Substitutions in a minibinder against a bacterial DUF1801 protein

The binder covered a mixed surface on a bacterial DUF1801 domain-containing protein: a glycine-rich loop with exposed backbone, a hydrophobic patch beside it, and strands lined with arginines. All structures and outcomes here came from a prediction model's reading of the interface, and none from an experiment.

Target sequence: MPESYIDSLRAVESAMRFAPPDMLEILLEVRSIALGVKPDAAQRIRRTGITLFDPRKGGTITGGICFVDILEGFVRVRFGRGVFLDDPKELLRGKQKYMRYLNIHSFSDAPWEDLESVIRESAMLDESVVRNSPLWPVHTRKGRGTQ

Starting binder, 67 residues: MSEAFREAYLAIYGGLDPDDISDEELAAAYREAIALGDYEFARRIAEYVLRGDEKDPDYLERFRRAL

In silico complex, binder last:
């Protein structure tokens, strides 16, 4: 069975039934944009949101395109590697080491075109540039010990 | 496996949430941290799991099962 059937639109709607309709609409639009950018992206349904990722790059973190959360009064779109993204319009907020985010409070006021551009940057992020960055953590002694 | 370790490291230090990474990946990263003698990271994983348990009442049990 194709993975897309498991994470179909109906599965997302069912899992997010707790959400106000306007918040669900925003989440579904972000999902639609992400799948338009990367049609073969995989999807992971979480307790209060979804993750769109490229499984060929690794797990949901390494391959993460965006993490979409329903919060009280807004939808948050998180980019796990947001610090590396080209964001010329300064849409992204946050001071975490890598993660950056955008909050969307209403469908009609959302910067959909600019969000699509950031999602595309995230999906196209070059893994070799990220791995060679001084910001990239030295997370194993084995990987570091060759020098 | 260093994939799970890398996933956990990026999630924890990159500012993501326990719900963003699978129980199995966190458990594998924990075992690898212990095997490597990286007890600081092992402790960070344990603290991260406890944050997950605050939002999901079955989270700690699932992590323990994955160990």
């Amino acid at each position: 069975m194709p993975e897309s059937y498991i994470d179909s639109l109906r599965a997302v709607e069912s899992a997010m039934r707790f959400a106000p309709p306007d918040m669900l609409e925003i989440l579904l639009e972000v999902r639609s944009i992400a799948l338009g950018v990367k049609p073969d992206a995989a999807q992971r349904i979480r307790r209060t949101g979804i993750t769109l990722f490229d499984p060929r790059k690794g797990g949901t973190i390494t391959g993460g395109i965006c993490f979409v959360d329903i919060l009280e009064g807004f939808v948050r779109v998180r980019f796990g590697r947001g610090v590396f993204l080209d964001d010329p319009k300064e849409l992204l907020r946050g001071k975490q080491k890598y993660m950056r985010y955008l909050n969307i409070h209403s469908f009609s006021d959302a910067p959909w075109e600019d969000l699509e551009s950031v999602i595309r940057e995230s999906a196209m992020l070059d893994e070799s540039v990220v791995r060679n960055s001084p910001l990239w953590p030295v997370h194993t002694r084995k990987g570091r010990g060759t020098q | 496996m260093s994939e799970a370790f890398r996933e956990a490291y990026l999630a924890i230090y990159g500012g993501l949430d326990p719900d963003d990474i699978s129980d199995e990946e966190l458990a594998a990263a924990y075992r690898e941290a212990i095997a490597l003698g990286d007890y600081e990271f092992a402790r960070r994983i344990a603290e991260y799991v406890l944050r997950g348990d605050e939002k999901d009442p079955d989270y700690l049990e699932r992590f323990r099962r994955a160990l």

In the starting model, the binder's first helix lay along target G59 to T62 and reached target W136 and P137. The following binder loop set L16 on the hydrophobic patch and D17, D19 and D20 among the arginines. A script chose the substitutions, always in the binder, and each variant was built on and compared with the best design so far, the incumbent.

1. R6M and Y13L in the first helix came with S22H in the following loop. The old residues only grazed target T62, K97 and R44, respectively. The variant scored level with the starting design, which stayed the incumbent. M6 rested on target W136 and P137, H22 met target R44 and T60, and L13 remained peripheral. Losses elsewhere, including the salt bridge from binder D17 to target R78, may have offset the added packing.

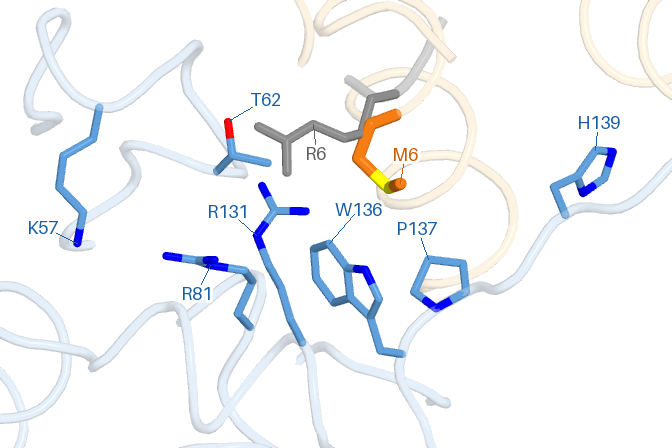
R6M near target T62, W136 and P137, with the old side chain in gray, the new one in orange and target residues in blue. These views use one predicted model apiece and draw its polar contacts as dashes; the text follows the consensus of the predictions, so the two can differ.

2. Y13L was combined with D19N and D20E. Y13 made little contact, but both aspartates formed salt bridges with target R46 and hydrogen bonds with target R44, and D20 also reached target R78, T60 and F67. The set was predicted to be severely damaging and was dropped. The model could not place the binder reliably. Since Y13L had appeared in a tolerated variant, suspicion fell on the lost charge at 19 or the longer acid at 20.

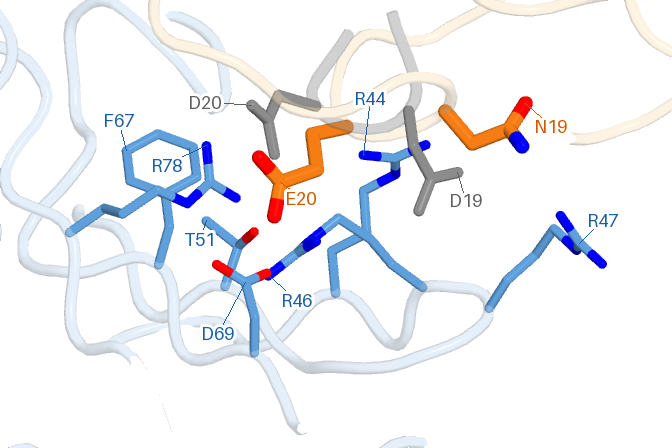
D19N and D20E, laid onto the incumbent's pose, near target R44, R46, F67 and R78.

3. Next came E3R, Y9F and D20E. E3 had hydrogen-bonded to the backbone of target G59, Y9 lay on target P137, and D20 bridged target R46 and R78. This variant scored far below the incumbent, again without a dependable pose. D20E was common to both setbacks, suggesting that an extra methylene misplaces the carboxylate between the arginines, though it was never tested alone.

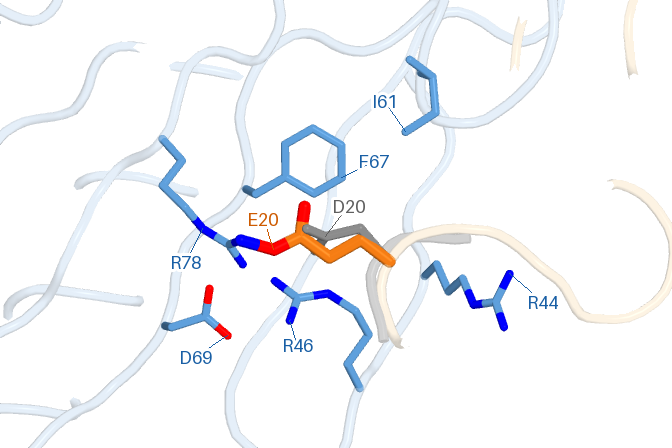
D20E with target R44, R46, F67 and R78.

4. L16Y changed the loop residue that sat against target I61, F67, G80 and M99. It was predicted to stabilize the complex, and the variant became the incumbent. Tyrosine kept the same partners, so its broader side chain probably filled the patch more completely. Binder Y13 also settled onto target P137, while binder G14 lost a backbone hydrogen bond to target M99.

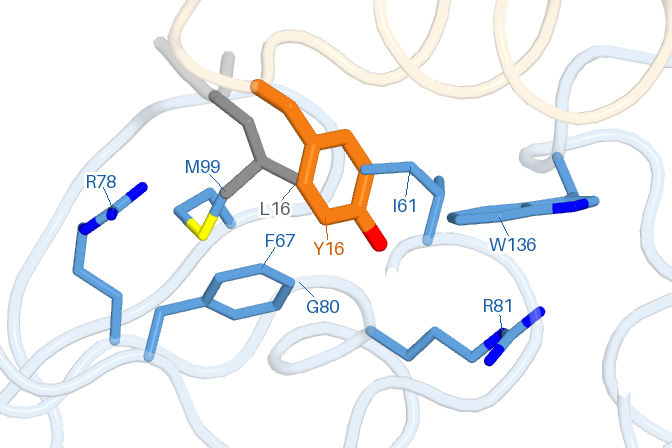
L16Y among target I61, F67, G80 and M99.

5. E3Q, Y9T and L10E all fell in the first helix. E3 had bonded to the backbone of target G59, Y9 covered target P137 to H139, and L10 leaned on target W136 and P137. The trio scored above the incumbent and was carried forward. Q3 hydrogen-bonded to target T62, and T9 kept little contact. E10 lay against target I61 and W136 and formed a salt bridge with target R81. That pairing was a plausible source of the gain, but this variant could not separate the substitutions.

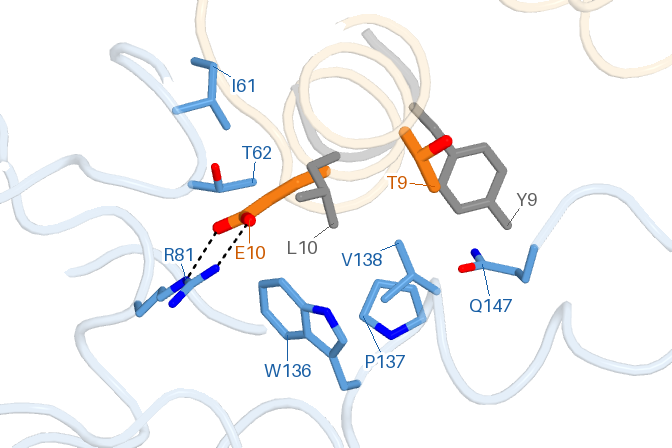
L10E and Y9T near target I61, R81, W136 and V138.

6. R44K altered the binder's own R44, a third-helix residue with no persistent target partner. It was predicted to be tolerated, and the incumbent stood. Lysine made no lasting contact either, as might be expected for a charge-preserving swap away from the interface.

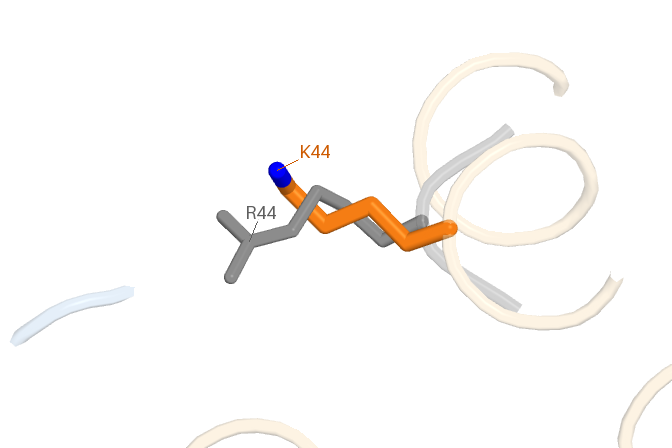
R44K in the binder, with no target residue near enough to draw.

7. D38A removed a loop carboxylate that had paired with target R141. The variant scored about the same and was not kept. Alanine merely brushed target T146 and Q147. Binder D19 gained a salt bridge with target R44, although binder R62 also drew near that like charge. The R141 pairing appeared dispensable, perhaps because water competes well for exposed charges.

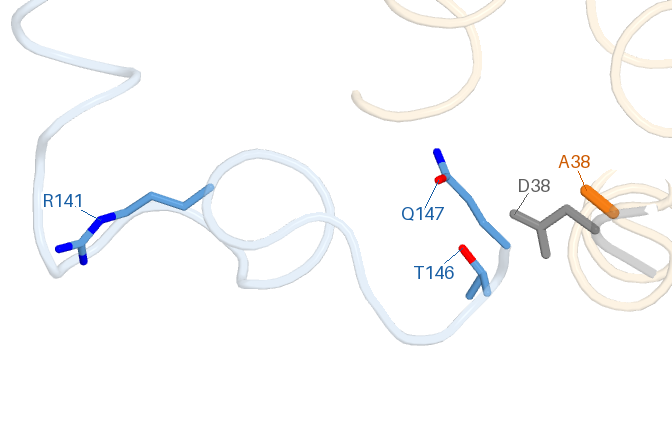
D38A near target R141, T146 and Q147.

8. E10Y, A11V and Y13L reworked the first helix. E10 had paired with target R81, A11 touched target I61, and Y13 lay on target P137 and R141. Together they were predicted to destabilize the complex and were discarded. Y10 packed widely and hydrogen-bonded to target R81, V11 hardly reached target I61, and L13 kept target P137. The binder shifted, separating its Y16 from target F67 and its E7 from the backbone of target T60. Added bulk may have displaced the helix, besides costing the salt bridge.

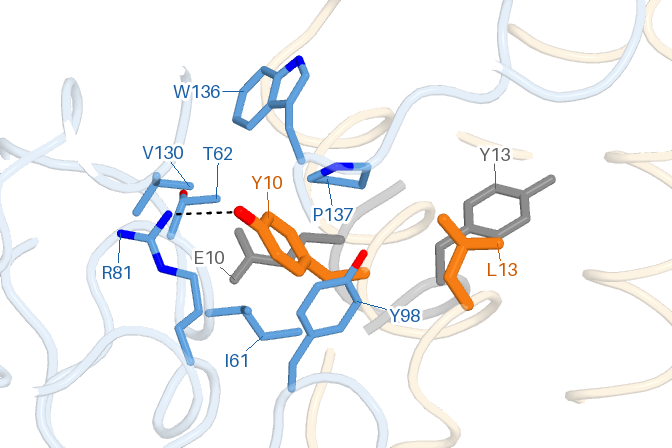
E10Y and Y13L near target I61, R81, Y98 and P137.

9. E10L restored the original leucine, replacing the glutamate that contacted target I61, W136 and R81. It scored below the incumbent, so E10 stayed. Leucine still packed against target I61 and W136 but could not pair with the arginine, and binder E7 lost its bond to the backbone of target G59. As a lone substitution, it gave good evidence that this site favors an acid over a plain hydrophobe.

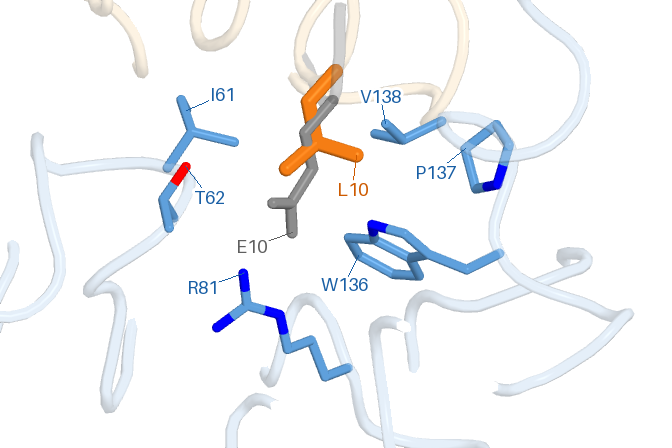
E10L beside target I61, R81 and W136.

10. M1I, E7I and D17T were made together. M1 only skimmed the target's tail, and D17 paired with target R78. E7 hydrogen-bonded to the backbone of target G59 through T62 and to the T62 side chain. The predicted destabilization was large, and the incumbent remained. In a shifted pose, I1 stayed marginal, T17 had no regular partner, and I7 merely leaned on target I61. Isoleucine's side chain cannot accept hydrogen bonds from backbone amides, making E7I the likeliest cause.

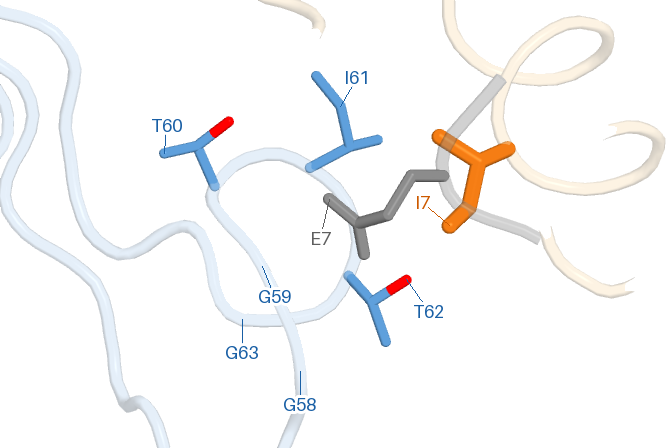
E7I against the target loop from G58 to G63.

11. Y16G stripped away the ring that lay on target I61, F67, G80 and M99. This was predicted to be damaging, and tyrosine was retained. Glycine made no sustained contact, and binder I21 came off target I61. Binder G14 gained backbone hydrogen bonds to target Y98 and M99, but these apparently could not make up for an uncovered patch and a more flexible loop.

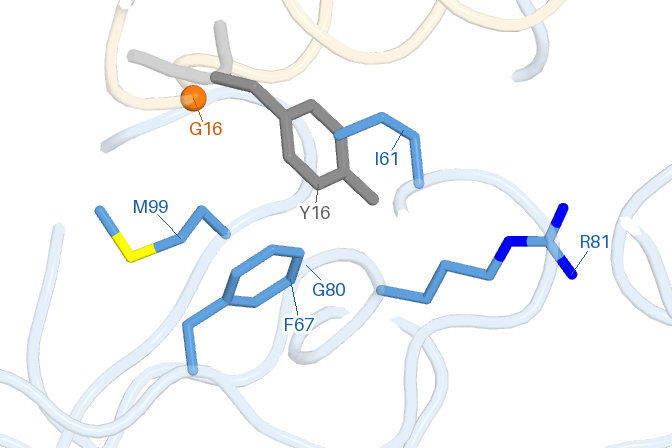
Y16G with target I61, F67, G80 and M99.

12. E7R was joined by E40M and F41H in the third helix. E7 had gripped the target's glycine-rich loop, whereas E40 had no consistent partner and F41 only grazed target R141. The variant fell far below the incumbent in score and was set aside. No trustworthy pose emerged. The charge reversal was the natural suspect, since arginine offers hydrogen-bond donors to a loop that seems to need an acceptor.

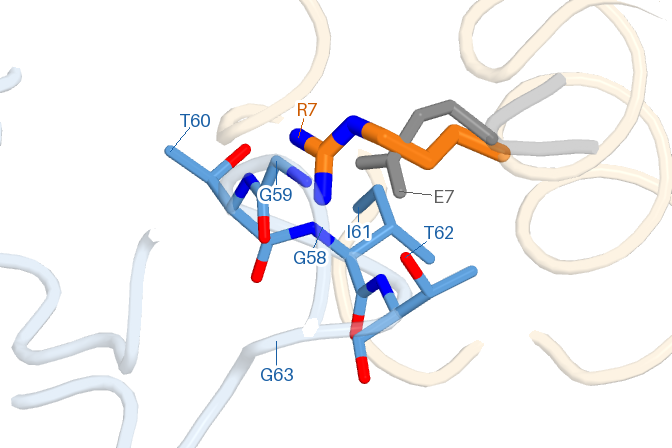
E7R, laid onto the incumbent's pose, at target G58 to G63.

13. This variant carried E10A, G14F and D38N. E10 and D38 had paired with target R81 and R141, respectively, and G14 sat at the fringe of target Q96 and Y98. It was predicted to destabilize the complex and went no further. F14 found packing on target Y98, V130 and W136, but A10 hardly reached the target and N38 had no stable partner. Given the earlier single substitutions at 10 and 38, losing E10 probably mattered more than losing D38.

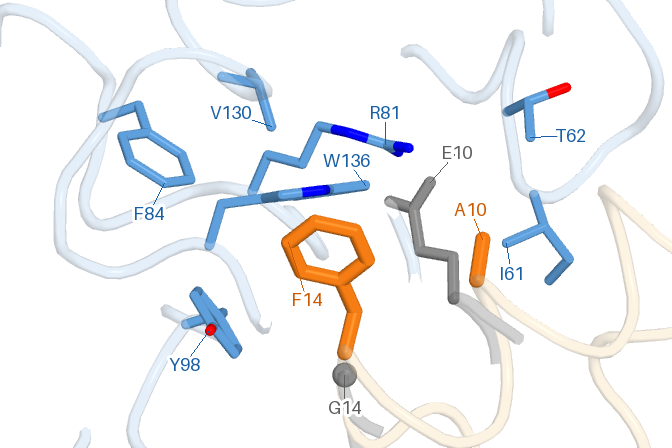
G14F and E10A near target R81, Y98, V130 and W136.

14. E10D, Y16I and E40R replaced the partner of target R81, the ring over target I61 and F67, and a residue off the interface. The combination was predicted to be highly damaging, leaving the incumbent in place. The binder's position became too uncertain to read contacts. Aspartate may be too short for target R81, and branched isoleucine may fit the patch poorly, but neither was isolated.

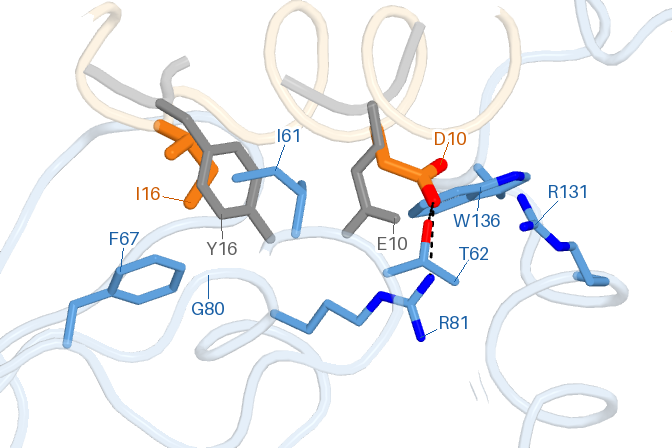
E10D and Y16I near target I61, F67, R81 and W136.

15. D17P in the loop came with R31K and Y59F in the second and fourth helices. Only D17 had a steady target contact, its salt bridge with R78. The set was predicted to be advantageous and became the incumbent. P17 packed against target R78, binder D19 gained a salt bridge to target R46, and K31 and F59 stayed off the interface. Proline may have stiffened the loop in a useful shape, although the distant substitutions could have contributed.

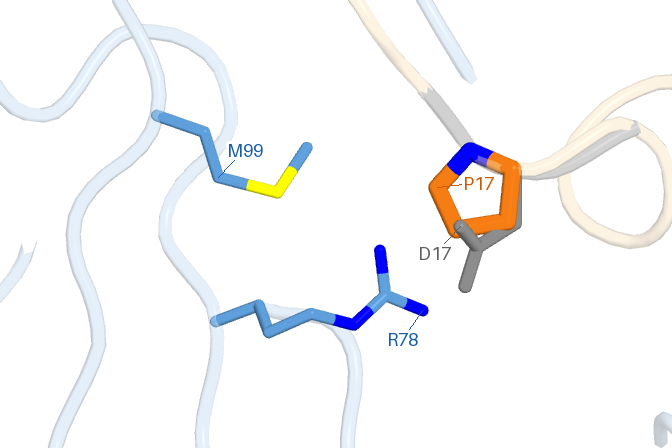
D17P with target R78 and M99.

16. K55I changed a third-helix lysine that by then only brushed target R47. The predicted effect was neutral, so the incumbent was unchanged. Isoleucine had no regular contact, suggesting that this edge position contributed little either way.

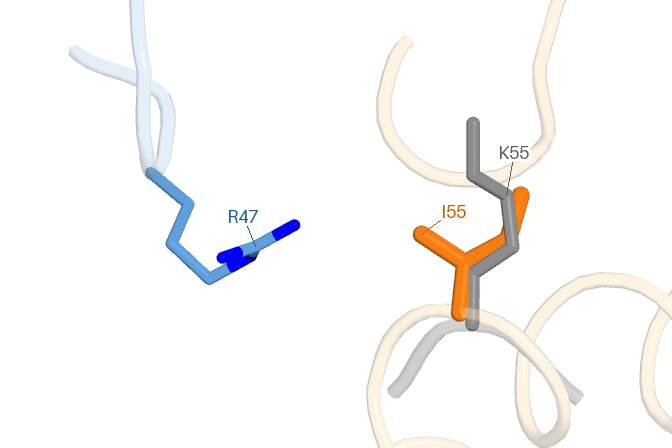
K55I near target R47.

17. Q3V, E7S and F41Y were tried together. Q3 had rested on target G58, E7 bonded along target G59 to T62, and F41 lay just within reach of target R141. The variant scored below the incumbent and was not adopted. Y41 picked up target H139, but V3 and S7 scarcely met the loop, and binder D20 lost its salt bridge with target R46. Serine is polar but presumably too short to do glutamate's job.

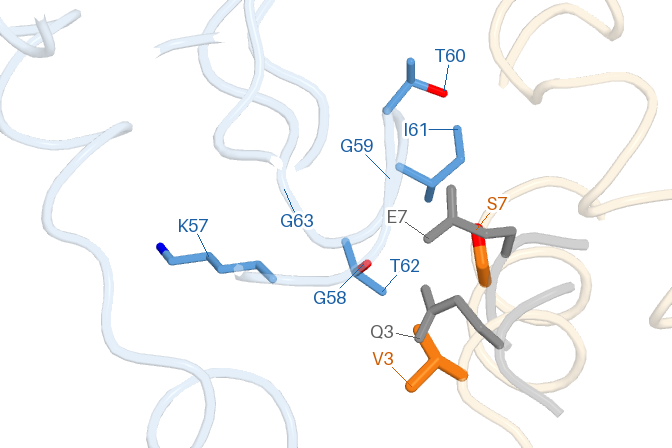
E7S and Q3V along target K57 to G63.

18. Q3R, Y16F and F41L replaced residues that lay on target G58, covered the hydrophobic patch and skimmed target R141, respectively. They were predicted to destabilize the complex, and the incumbent held. R3 and F16 kept their predecessors' partners, L41 made no lasting contact, and binder E10 slipped off target I61. These contacts did not clearly explain the drop. The missing hydroxyl or an added positive charge facing a basic target might have been responsible.

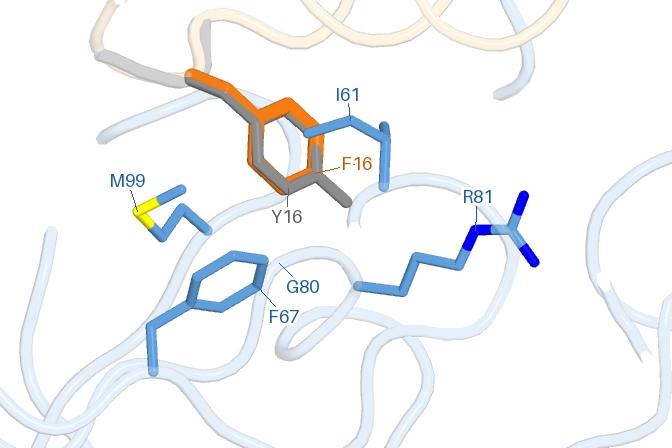
Y16F among target I61, F67, G80 and M99.

The best design overall was variant 15, carrying E3Q, Y9T, L10E, L16Y, D17P, R31K and Y59F. It scored far above the start, with a confidently predicted interface.

Final binder: MSQAFREATEAIYGGYPPDDISDEELAAAYKEAIALGDYEFARRIAEYVLRGDEKDPDFLERFRRAL

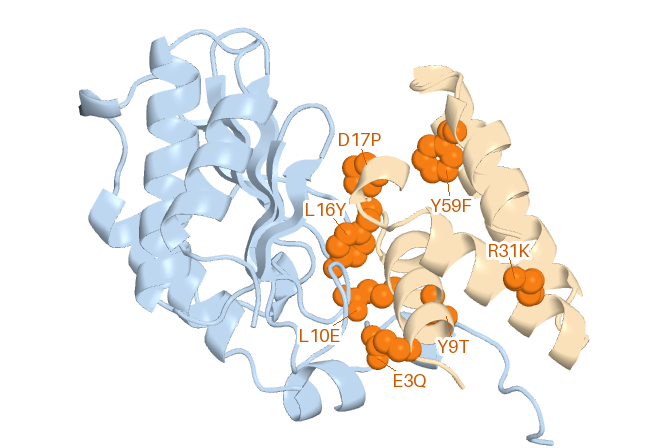
The final complex, with the target in pale blue, the binder in pale orange and side chains that differ from the start as orange spheres.

For this target, the predictions favored well-placed acids around an aromatic anchor. Glutamate at binder position 7 bonded to the backbone of target G59 to T62, and glutamate at 10 paired with target R81 while lying on I61 and W136. Tyrosine at binder position 16 covered target I61, F67, G80 and M99, and the proline after it belonged to a favorable set. Binder aspartates 19 and 20 met target R46, with D20 also reaching target R78. Single substitutions supported the choices at 10 and 16, while the case for 7, 17, 19 and 20 rested on combined ones.

The predictions argued against removing those acids or changing their length, emptying position 16, and crowding the first helix. Extra packing at the margins did not rescue variants that lost a central contact, whereas binder positions 38, 44 and 55 accepted the substitutions tested singly there.